The target is an ancillary subunit of the SecYEG translocon from Rhodospirillales, and the sequence shown may cover just one of its domains. The site is mostly helical, with a few loops, and combines aliphatic and aromatic side chains with polar groups.

Target sequence: MADIFQEVEEDLKRERVEVLWKKYGKWAIGAAVLVVAATAGFQGWESYKSTVQAEKSATFASALELTQVGKVDEATARLTSLAEDDDGYGTLARFERARLLVESGDTAAAVQIWDEVAASNPPLTPLKDVAALLAAMHLVESGDIADVKQRLASLAVANGAFRYSAIELQAIVALREGDNSAAKTLFQQLVDEADTPNGIKSRSSQILESLAE

Starting 75-residue minibinder: MSDPDDVRDVVRELIEEAKDMGNDEFAEVLEEFADELEEEFPSDDPEREIRPKNVIRGLFGDIIDEIADAFDDDD

Predicted complex (target, then binder):
Amino acid sequence: MADIFQEVEEDLKRERVEVLWKKYGKWAIGAAVLVVAATAGFQGWESYKSTVQAEKSATFASALELTQVGKVDEATARLTSLAEDDDGYGTLARFERARLLVESGDTAAAVQIWDEVAASNPPLTPLKDVAALLAAMHLVESGDIADVKQRLASLAVANGAFRYSAIELQAIVALREGDNSAAKTLFQQLVDEADTPNGIKSRSSQILESLAE
Amino acid sequence: MSDPDDVRDVVRELIEEAKDMGNDEFAEVLEEFADELEEEFPSDDPEREIRPKNVIRGLFGDIIDEIADAFDDDD
Repeated sequence: MADIFQEVEEDLKRERVEVLWKKYGKWAIGAAVLVVAATAGFQGWESYKSTVQAEKSATFASALELTQVGKVDEATARLTSLAEDDDGYGTLARFERARLLVESGDTAAAVQIWDEVAASNPPLTPLKDVAALLAAMHLVESGDIADVKQRLASLAVANGAFRYSAIELQAIVALREGDNSAAKTLFQQLVDEADTPNGIKSRSSQILESLAE
Repeated sequence: MSDPDDVRDVVRELIEEAKDMGNDEFAEVLEEFADELEEEFPSDDPEREIRPKNVIRGLFGDIIDEIADAFDDDD
């Protein structure tokens, strides 16, 4: 009696395993196929991204070599192609284009590029503030003085990345206008604020002494 | 010795130059840039190797030089 029940129970357990395998076996194979397909798709996507990155790197290197041999128009064409994208190479290509424009004497076009970067949302986020600073610095000598003052005021805001550099430039602009009173006020502010970088503070102190006449 | 072709070593050198000039403001900008550079071009992915090191050195070196020139001692 016990042996018969044991044999029946083992047969039922084996039938349950076989039914479960038949029921879920197709699902297990389907899951394995899906994992393989997802892995191959991921690797194919990574390989595609790697190829695109390598092509951009080679294009950028080609542009730099062209500038070294004086082929600026060809370099500009490659940099312009890279700059169509809002990725890291595109952002660096915009900066290299601006540099070439300054070297060729077209500061207005370089400032336009820097203004476009400053108004955008690129990767390498600190380059927004760098672009705004470069635009202001290149306009100090030859730009509209009201525009320069507005740009420097925008950079000099509290918690601005280049706040104290901008205030120092504001003081230099005031000196160049002959407004020694405004310049003294700005240099005194740089000396008095605790967070002013030491190099800026030291220069400001020296200039204040020379202006005390 | 740092690898002179590694863009991260270039950024580290620029940070030291900014600090030597007493411009901690610029050094902080470069430190933030270094952090985002690793996100954009991860060092543990050799297929995404960064090759624009000369542009980075030129860009921030030019900014350092322009700041120094703007505050020439004869002013």

All structures here are modeled, so every binding effect is a prediction rather than a measurement. Each step mutates the incumbent, the best binder so far, and is compared with it.

Step 1 introduces L59R and F60S, after which predicted binding is sharply reduced. In the incumbent's helix 3, Leu59 rests against target Phe95, and Phe60 against target Leu127 and Val130. The variant cannot be placed with confidence. A charge and a small hydroxyl probably suit this nonpolar surface poorly, though their effects cannot be separated. Both mutations are discarded.

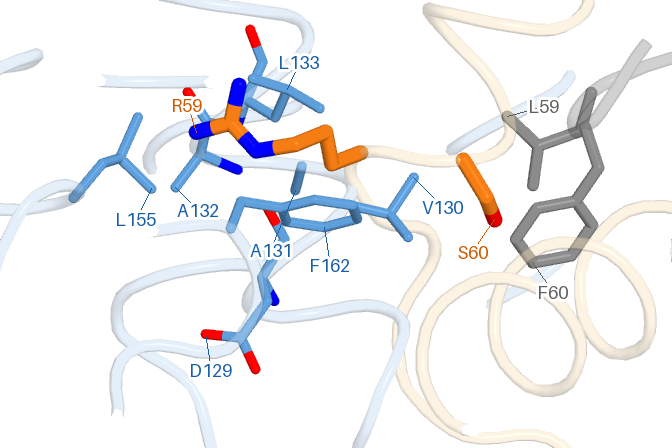
L59R and F60S laid onto the earlier pose near target Val130, Leu133 and Phe162, with old side chains gray, new ones orange and target residues blue. Each close-up shows one of several predicted models, with close polar atoms joined by dashes; the text counts only contacts that most of the models share.

With E32H and I67M in step 2, modeled binding stays about level. Binder Glu32, in helix 2, grazes target Pro126, whereas histidine finds no stable partner. In helix 3, Met67 extends isoleucine's marginal contact with target Met137 into packing on both Met137 and Leu133. Contacts elsewhere are both gained and lost, and the incumbent stays.

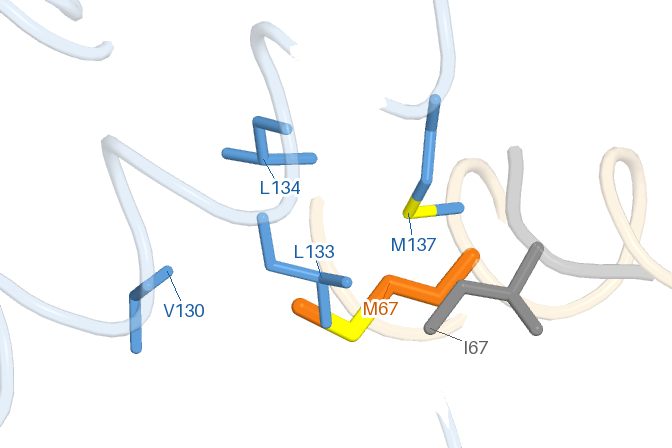
I67M beside target Leu133, Leu134 and Met137, with the old binder laid onto the new pose.

For step 3, D24E, the prediction is stronger binding than the incumbent's. Asp24, in binder helix 2, only brushes target Pro197. Glutamate packs against that proline and hydrogen-bonds to the backbone of target Asn198 and Gly199. Its extra methylene plausibly eases the reach to this helix start, where free amide groups favor a carboxylate. D24E is carried forward.

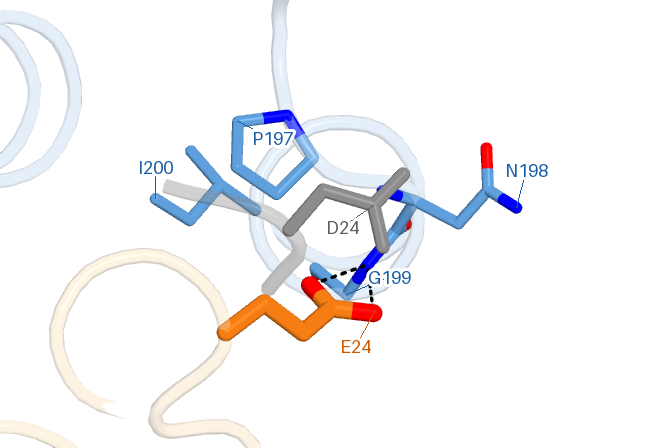
D24E with target Pro197, Asn198, Gly199 and Ile200.

Predicted binding after step 4, E24D with V29A, is reduced. Here the restored Asp24 keeps glutamate's contacts, so reach cannot fully explain the previous step. In helix 2, Ala29 loses most of valine's packing on target Phe162, and binder Phe33 leaves target Leu124 and Leu127. Thinner hydrophobic packing may add to the cost of reversing D24E. Neither mutation is kept.

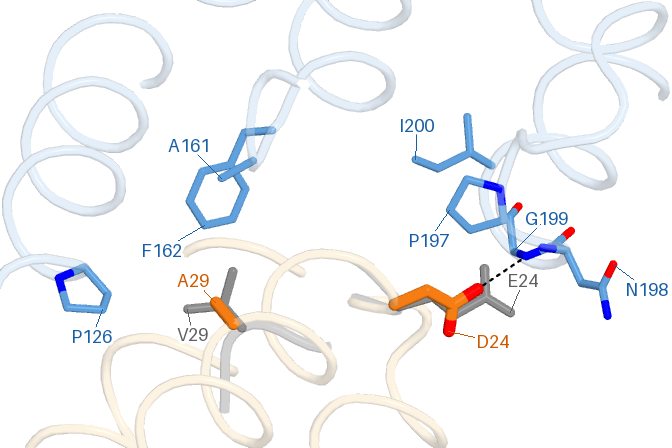
E24D and V29A with target Pro126, Phe162 and Pro197 through Ile200.

Step 5 pairs F26M with F71N, and modeled binding drops steeply. In helix 2, Met26 retains phenylalanine's contact with target Phe162 but not with Val130. Near the binder's C terminus, Phe71 lies across target Ser165, Glu168 and Leu169, while asparagine holds no contact. The pose shifts, perhaps because two aromatic supports go at once, and the incumbent stands.

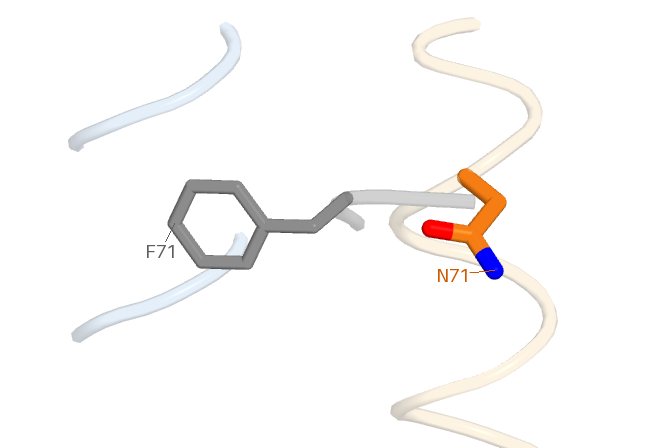
F71N, with the old binder laid onto the new pose and no target residue near enough to draw.

Step 6, E25D with F71Y, is predicted to bind far more weakly than the incumbent. Glu25, in binder helix 2, packs on target Phe162 and Tyr164 and hydrogen-bonds to the backbone of Arg163, Tyr164 and Ser165, as well as to the Ser165 side chain. This arrangement resembles a helix cap, which aspartate may be too short to form. Tyr71 also adds a hydroxyl to a packed ring. No reliable pose emerges to distinguish these causes, and the pair is dropped.

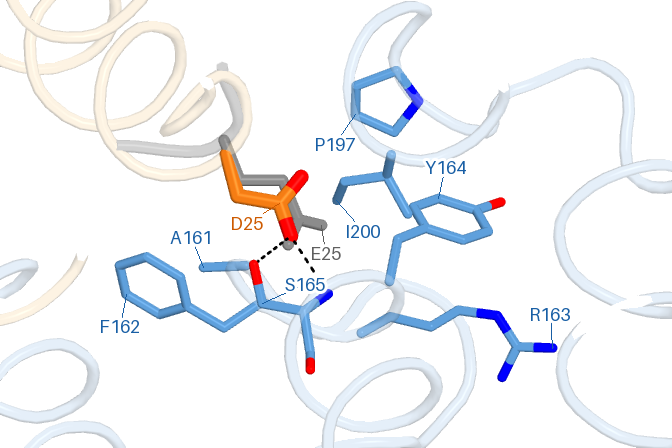
E25D with target Phe162, Arg163, Tyr164 and Ser165.

Predicted binding after step 7, R48Q with P52A, is improved. Both lie in binder helix 3. Gln48 keeps arginine's contact with target Ala54 and adds Gln53. Ala52 gives up proline's contact with target Ser57 and just reaches Tyr89, while binder Asp73 gains a salt bridge to target Arg176. Removing a proline may also steady the helix, though neither mutation is tested alone. Both enter the incumbent.

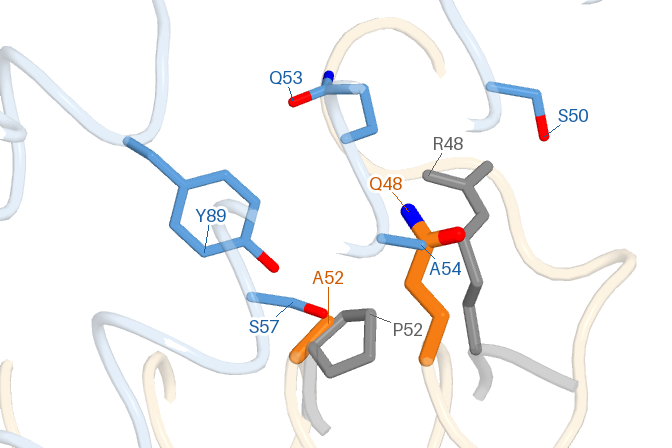
R48Q and P52A with target Gln53, Ala54, Ser57 and Tyr89.

With R51T and E66N in step 8, both in helix 3, modeled binding falls a long way. Binder Arg51 hydrogen-bonds to target Ser57 and lies along Ser57, Ala58 and Ala61, of which threonine touches only the last. Asn66 trades glutamate's hydrogen bond and packing with target His138 for contact with Leu134. Both replacements seem too short to maintain the original bonds, and neither is retained.

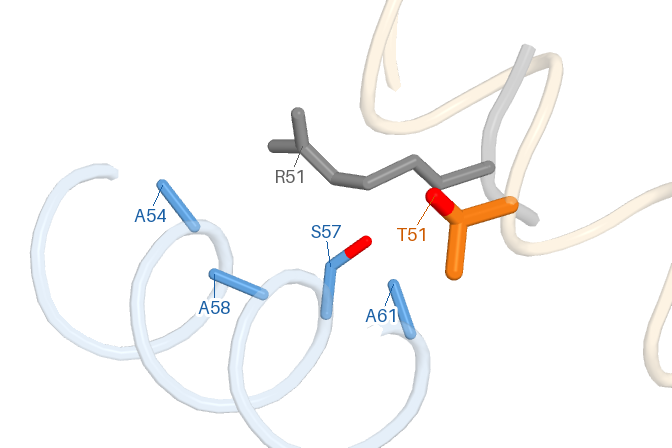
R51T with target Ala54, Ser57, Ala58 and Ala61.

Step 9 tests E25Y alone, and the prediction is much weaker binding than the incumbent's. The model yields no trustworthy pose. A bulky, neutral ring presumably cannot reproduce the carboxylate's hydrogen bonds to target Arg163 through Ser165. This single mutation shows that position 25 is sensitive in its own right, and Glu25 stays.

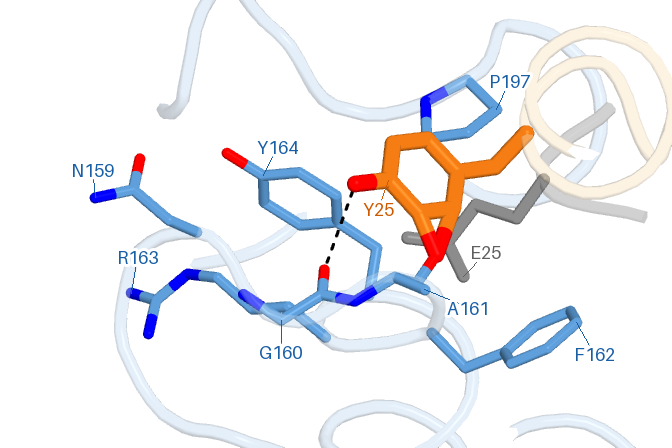
E25Y with target Ala161, Phe162, Arg163 and Tyr164.

Predicted binding after step 10, N23L with V55I, is improved. Binder loop position 23 has no persistent target contact before or after, and Ile55 in helix 3 packs on target Phe60 just as valine does. The larger side chain might fit more snugly, but the contacts do not explain the gain. Both mutations are carried forward.

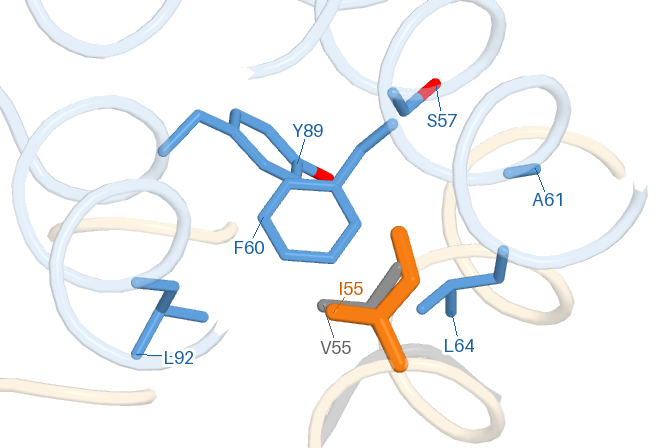
V55I with target Phe60, Leu64, Tyr89 and Leu92.

In step 11, S43T leaves modeled binding essentially where it was. Neither serine nor threonine in this binder loop engages the target steadily, so the added methyl has little to act on. The incumbent is unchanged.

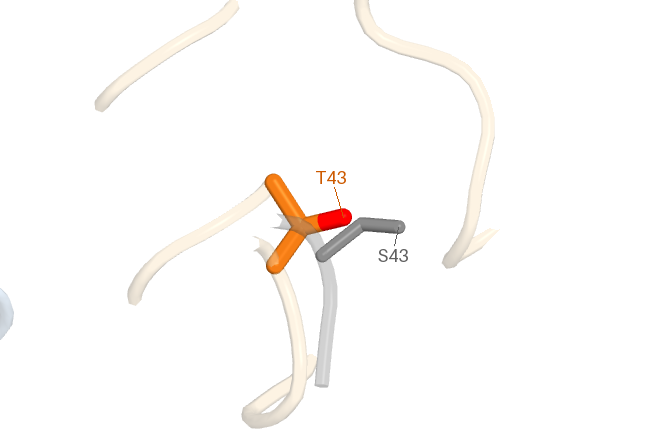
S43T, with no target residue near enough to draw.

For step 12, E25K with Q48K, predicted binding is far below the incumbent's. Lys25 offers a positive hydrogen-bond donor where the target's Arg163 to Ser165 backbone appears to need an acceptor. Lys48 replaces the glutamine that packs on target Gln53 and Ala54, and its share is unknown. The variant has no dependable pose and is set aside.

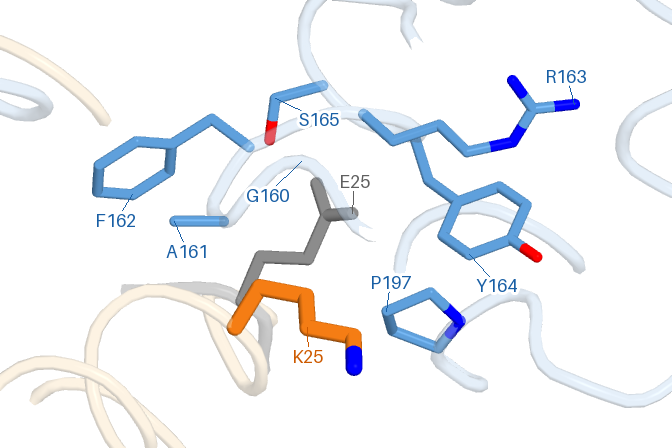
E25K with target Phe162, Arg163, Tyr164 and Ser165.

Predicted binding after step 13, F41V with E66L, is reduced. In the binder loop, Phe41 spans target Gly88, Tyr89, Leu92 and Leu124, whereas valine reaches only Tyr89. Leu66 packs on target Leu134 and His138 but cannot hydrogen-bond to the histidine. Either the smaller footprint or the missing bond could be responsible, and the incumbent remains.

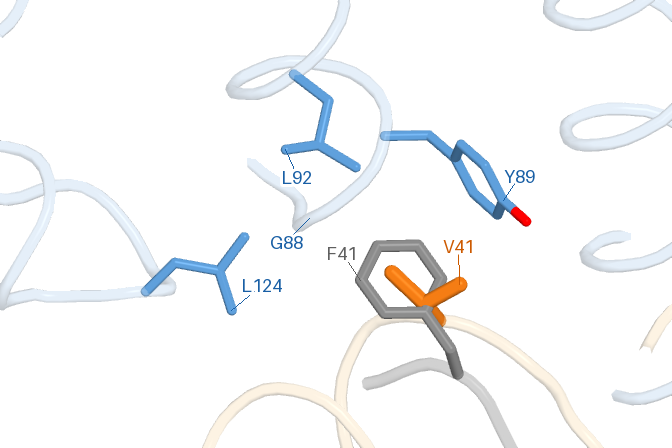
F41V with target Gly88, Tyr89, Leu92 and Leu124.

With L59I and I67F in step 14, modeled binding holds roughly steady. Binder residue 59 moves from target Leu92 and Phe95 to target Phe60 and Glu96. Phe67 widens isoleucine's contact with target Met137 to include Leu133 and Leu134. Binder Asp62 also comes close to the like-charged target Glu96, which may offset the extra packing. The pair is not adopted.

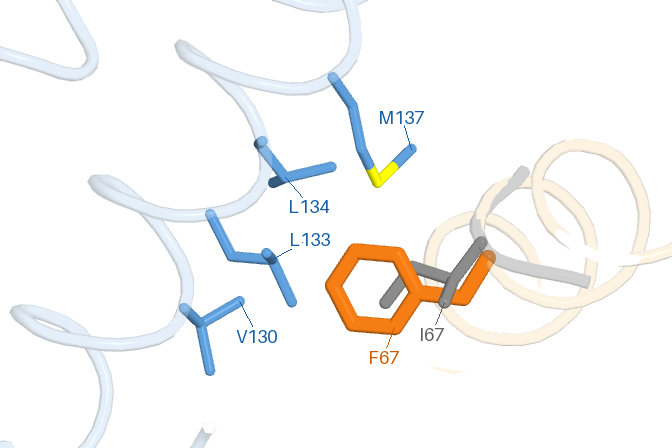
I67F with target Val130, Leu133, Leu134 and Met137.

Step 15, E40N with A52L, is predicted to strengthen binding over the incumbent. At the end of helix 2, Asn40 keeps contact with target Leu124 but loses glutamate's packing on Pro123 and the hydrogen bonds to Gln53 and Gly88. Leu52 packs on target Tyr89, which alanine merely skims, and binder Gln48 gains a hydrogen bond to that tyrosine and contact with target Ser57. A closer fit around Tyr89 may outweigh the losses, although credit cannot be divided. Both mutations join the incumbent.

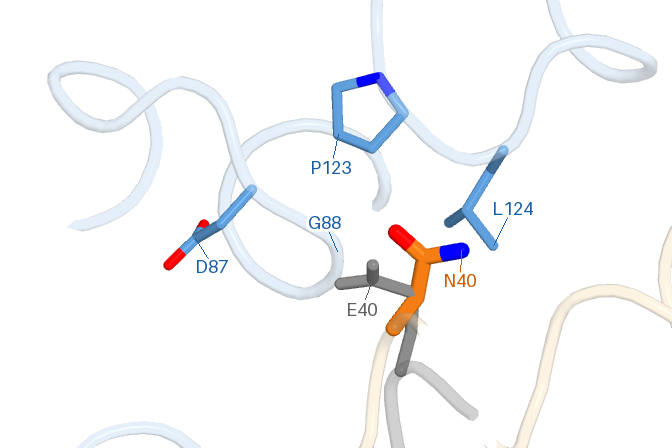
E40N with target Asp87, Gly88, Pro123 and Leu124.

Predicted binding after step 16, E24M with D62E, is about the same. Met24 still packs on target Pro197 but lacks the hydrogen bond to Gly199. In helix 3, Glu62 still touches target Arg99 but loses aspartate's salt bridge. Neither polar interaction appears essential, and the incumbent is kept.

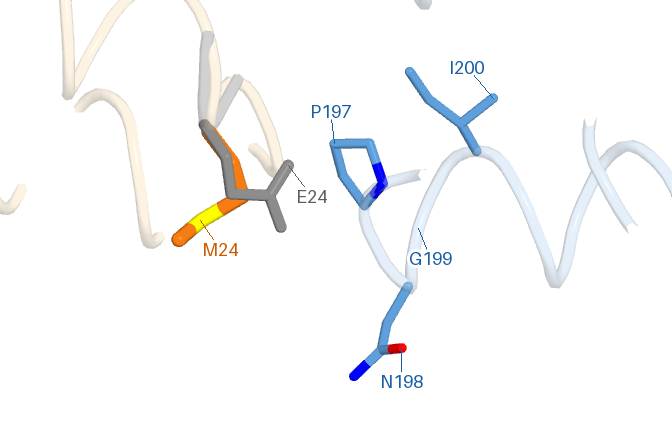
E24M with target Pro197, Asn198, Gly199 and Ile200.

Under F26Y and P42L in step 17, modeled binding hardly moves. Tyr26 preserves phenylalanine's packing on target Val130 and Phe162, suggesting room for a hydroxyl. In the binder loop, Leu42 makes less contact with target Gln53 than proline does, at no evident cost. Neither is taken up.

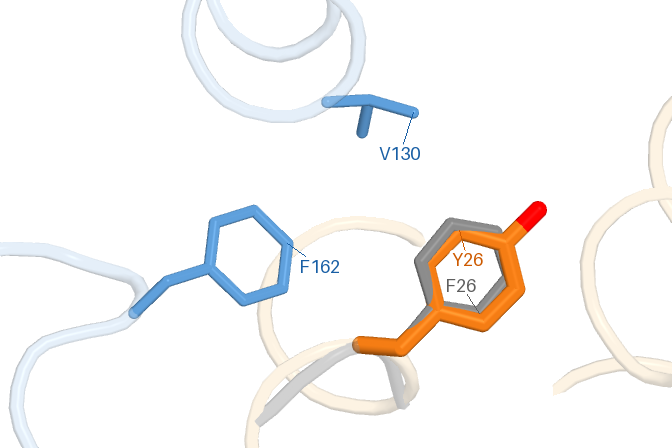
F26Y with target Val130 and Phe162.

For step 18, E24A with F33V, predicted binding is comparable to the incumbent's. Ala24 touches target Pro197 without glutamate's hydrogen bond, again suggesting that the bond is dispensable. In helix 2, Val33 keeps phenylalanine's contact with target Leu127 and exchanges Leu124 for Pro126, so a smaller hydrophobic residue seems adequate. The incumbent stays.

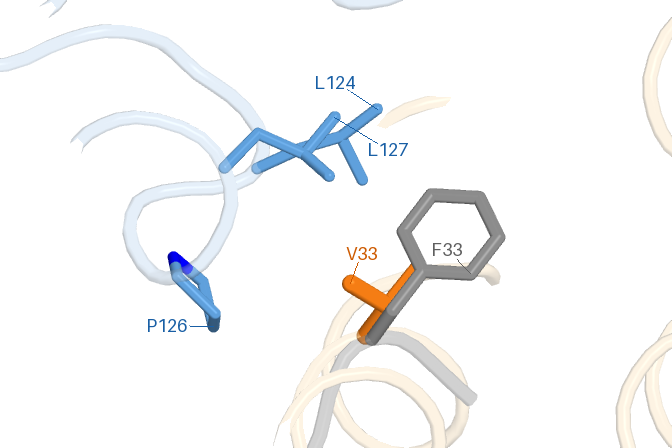
F33V with target Leu124, Pro126 and Leu127.

The best design overall is the step 15 variant, which differs from the start by N23L, D24E, E40N, R48Q, P52L and V55I. It is predicted to bind far better than the starting binder, with a confidently modeled interface.

Final sequence: MSDPDDVRDVVRELIEEAKDMGLEEFAEVLEEFADELEENFPSDDPEQEIRLKNIIRGLFGDIIDEIADAFDDDD

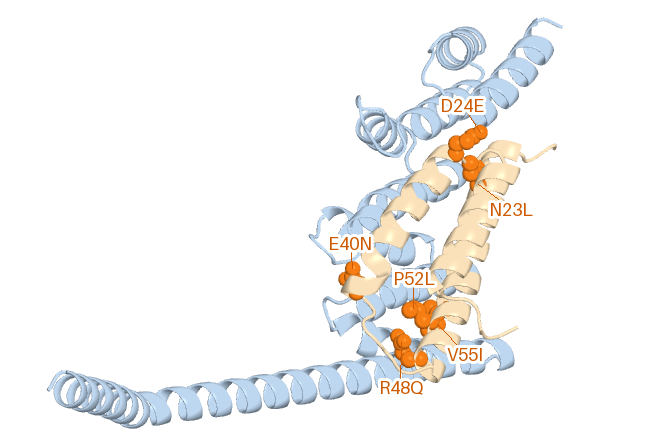
The final complex, with the target pale blue, the binder pale orange and side chains that differ from the start as orange spheres.

Against this target, the predictions most clearly favor glutamate at binder position 25, capping the target helix at Arg163 to Ser165. Every variant with a shorter, aromatic or positive residue there loses its pose. They also favor a hydrophobic face: an aromatic ring at 26 and valine at 29 against target Phe162, Phe41 and Leu52 against target Tyr89, and Ile55 against target Phe60. Binder positions 59 and 60 suit nonpolar residues over target Leu92, Phe95 and Leu127, and Phe71 covers target Leu169 and Ile172. Among polar contacts, the favored ones are binder Arg51 with target Ser57, binder Glu66 with target His138, and binder Gln48 with target Tyr89. Apart from position 25, these preferences rest on paired mutations.

Binder position 24 does better with glutamate than aspartate, yet tolerates methionine or alanine in the pairs tried. Positions 33 and 67 accept hydrophobic residues of different sizes, with no predicted gain from extra bulk at 67. The predictions argue against replacing Glu25, putting charged or small polar residues on the hydrophobic face, shrinking Phe41, and shortening the side chains that reach target Ser57 and His138.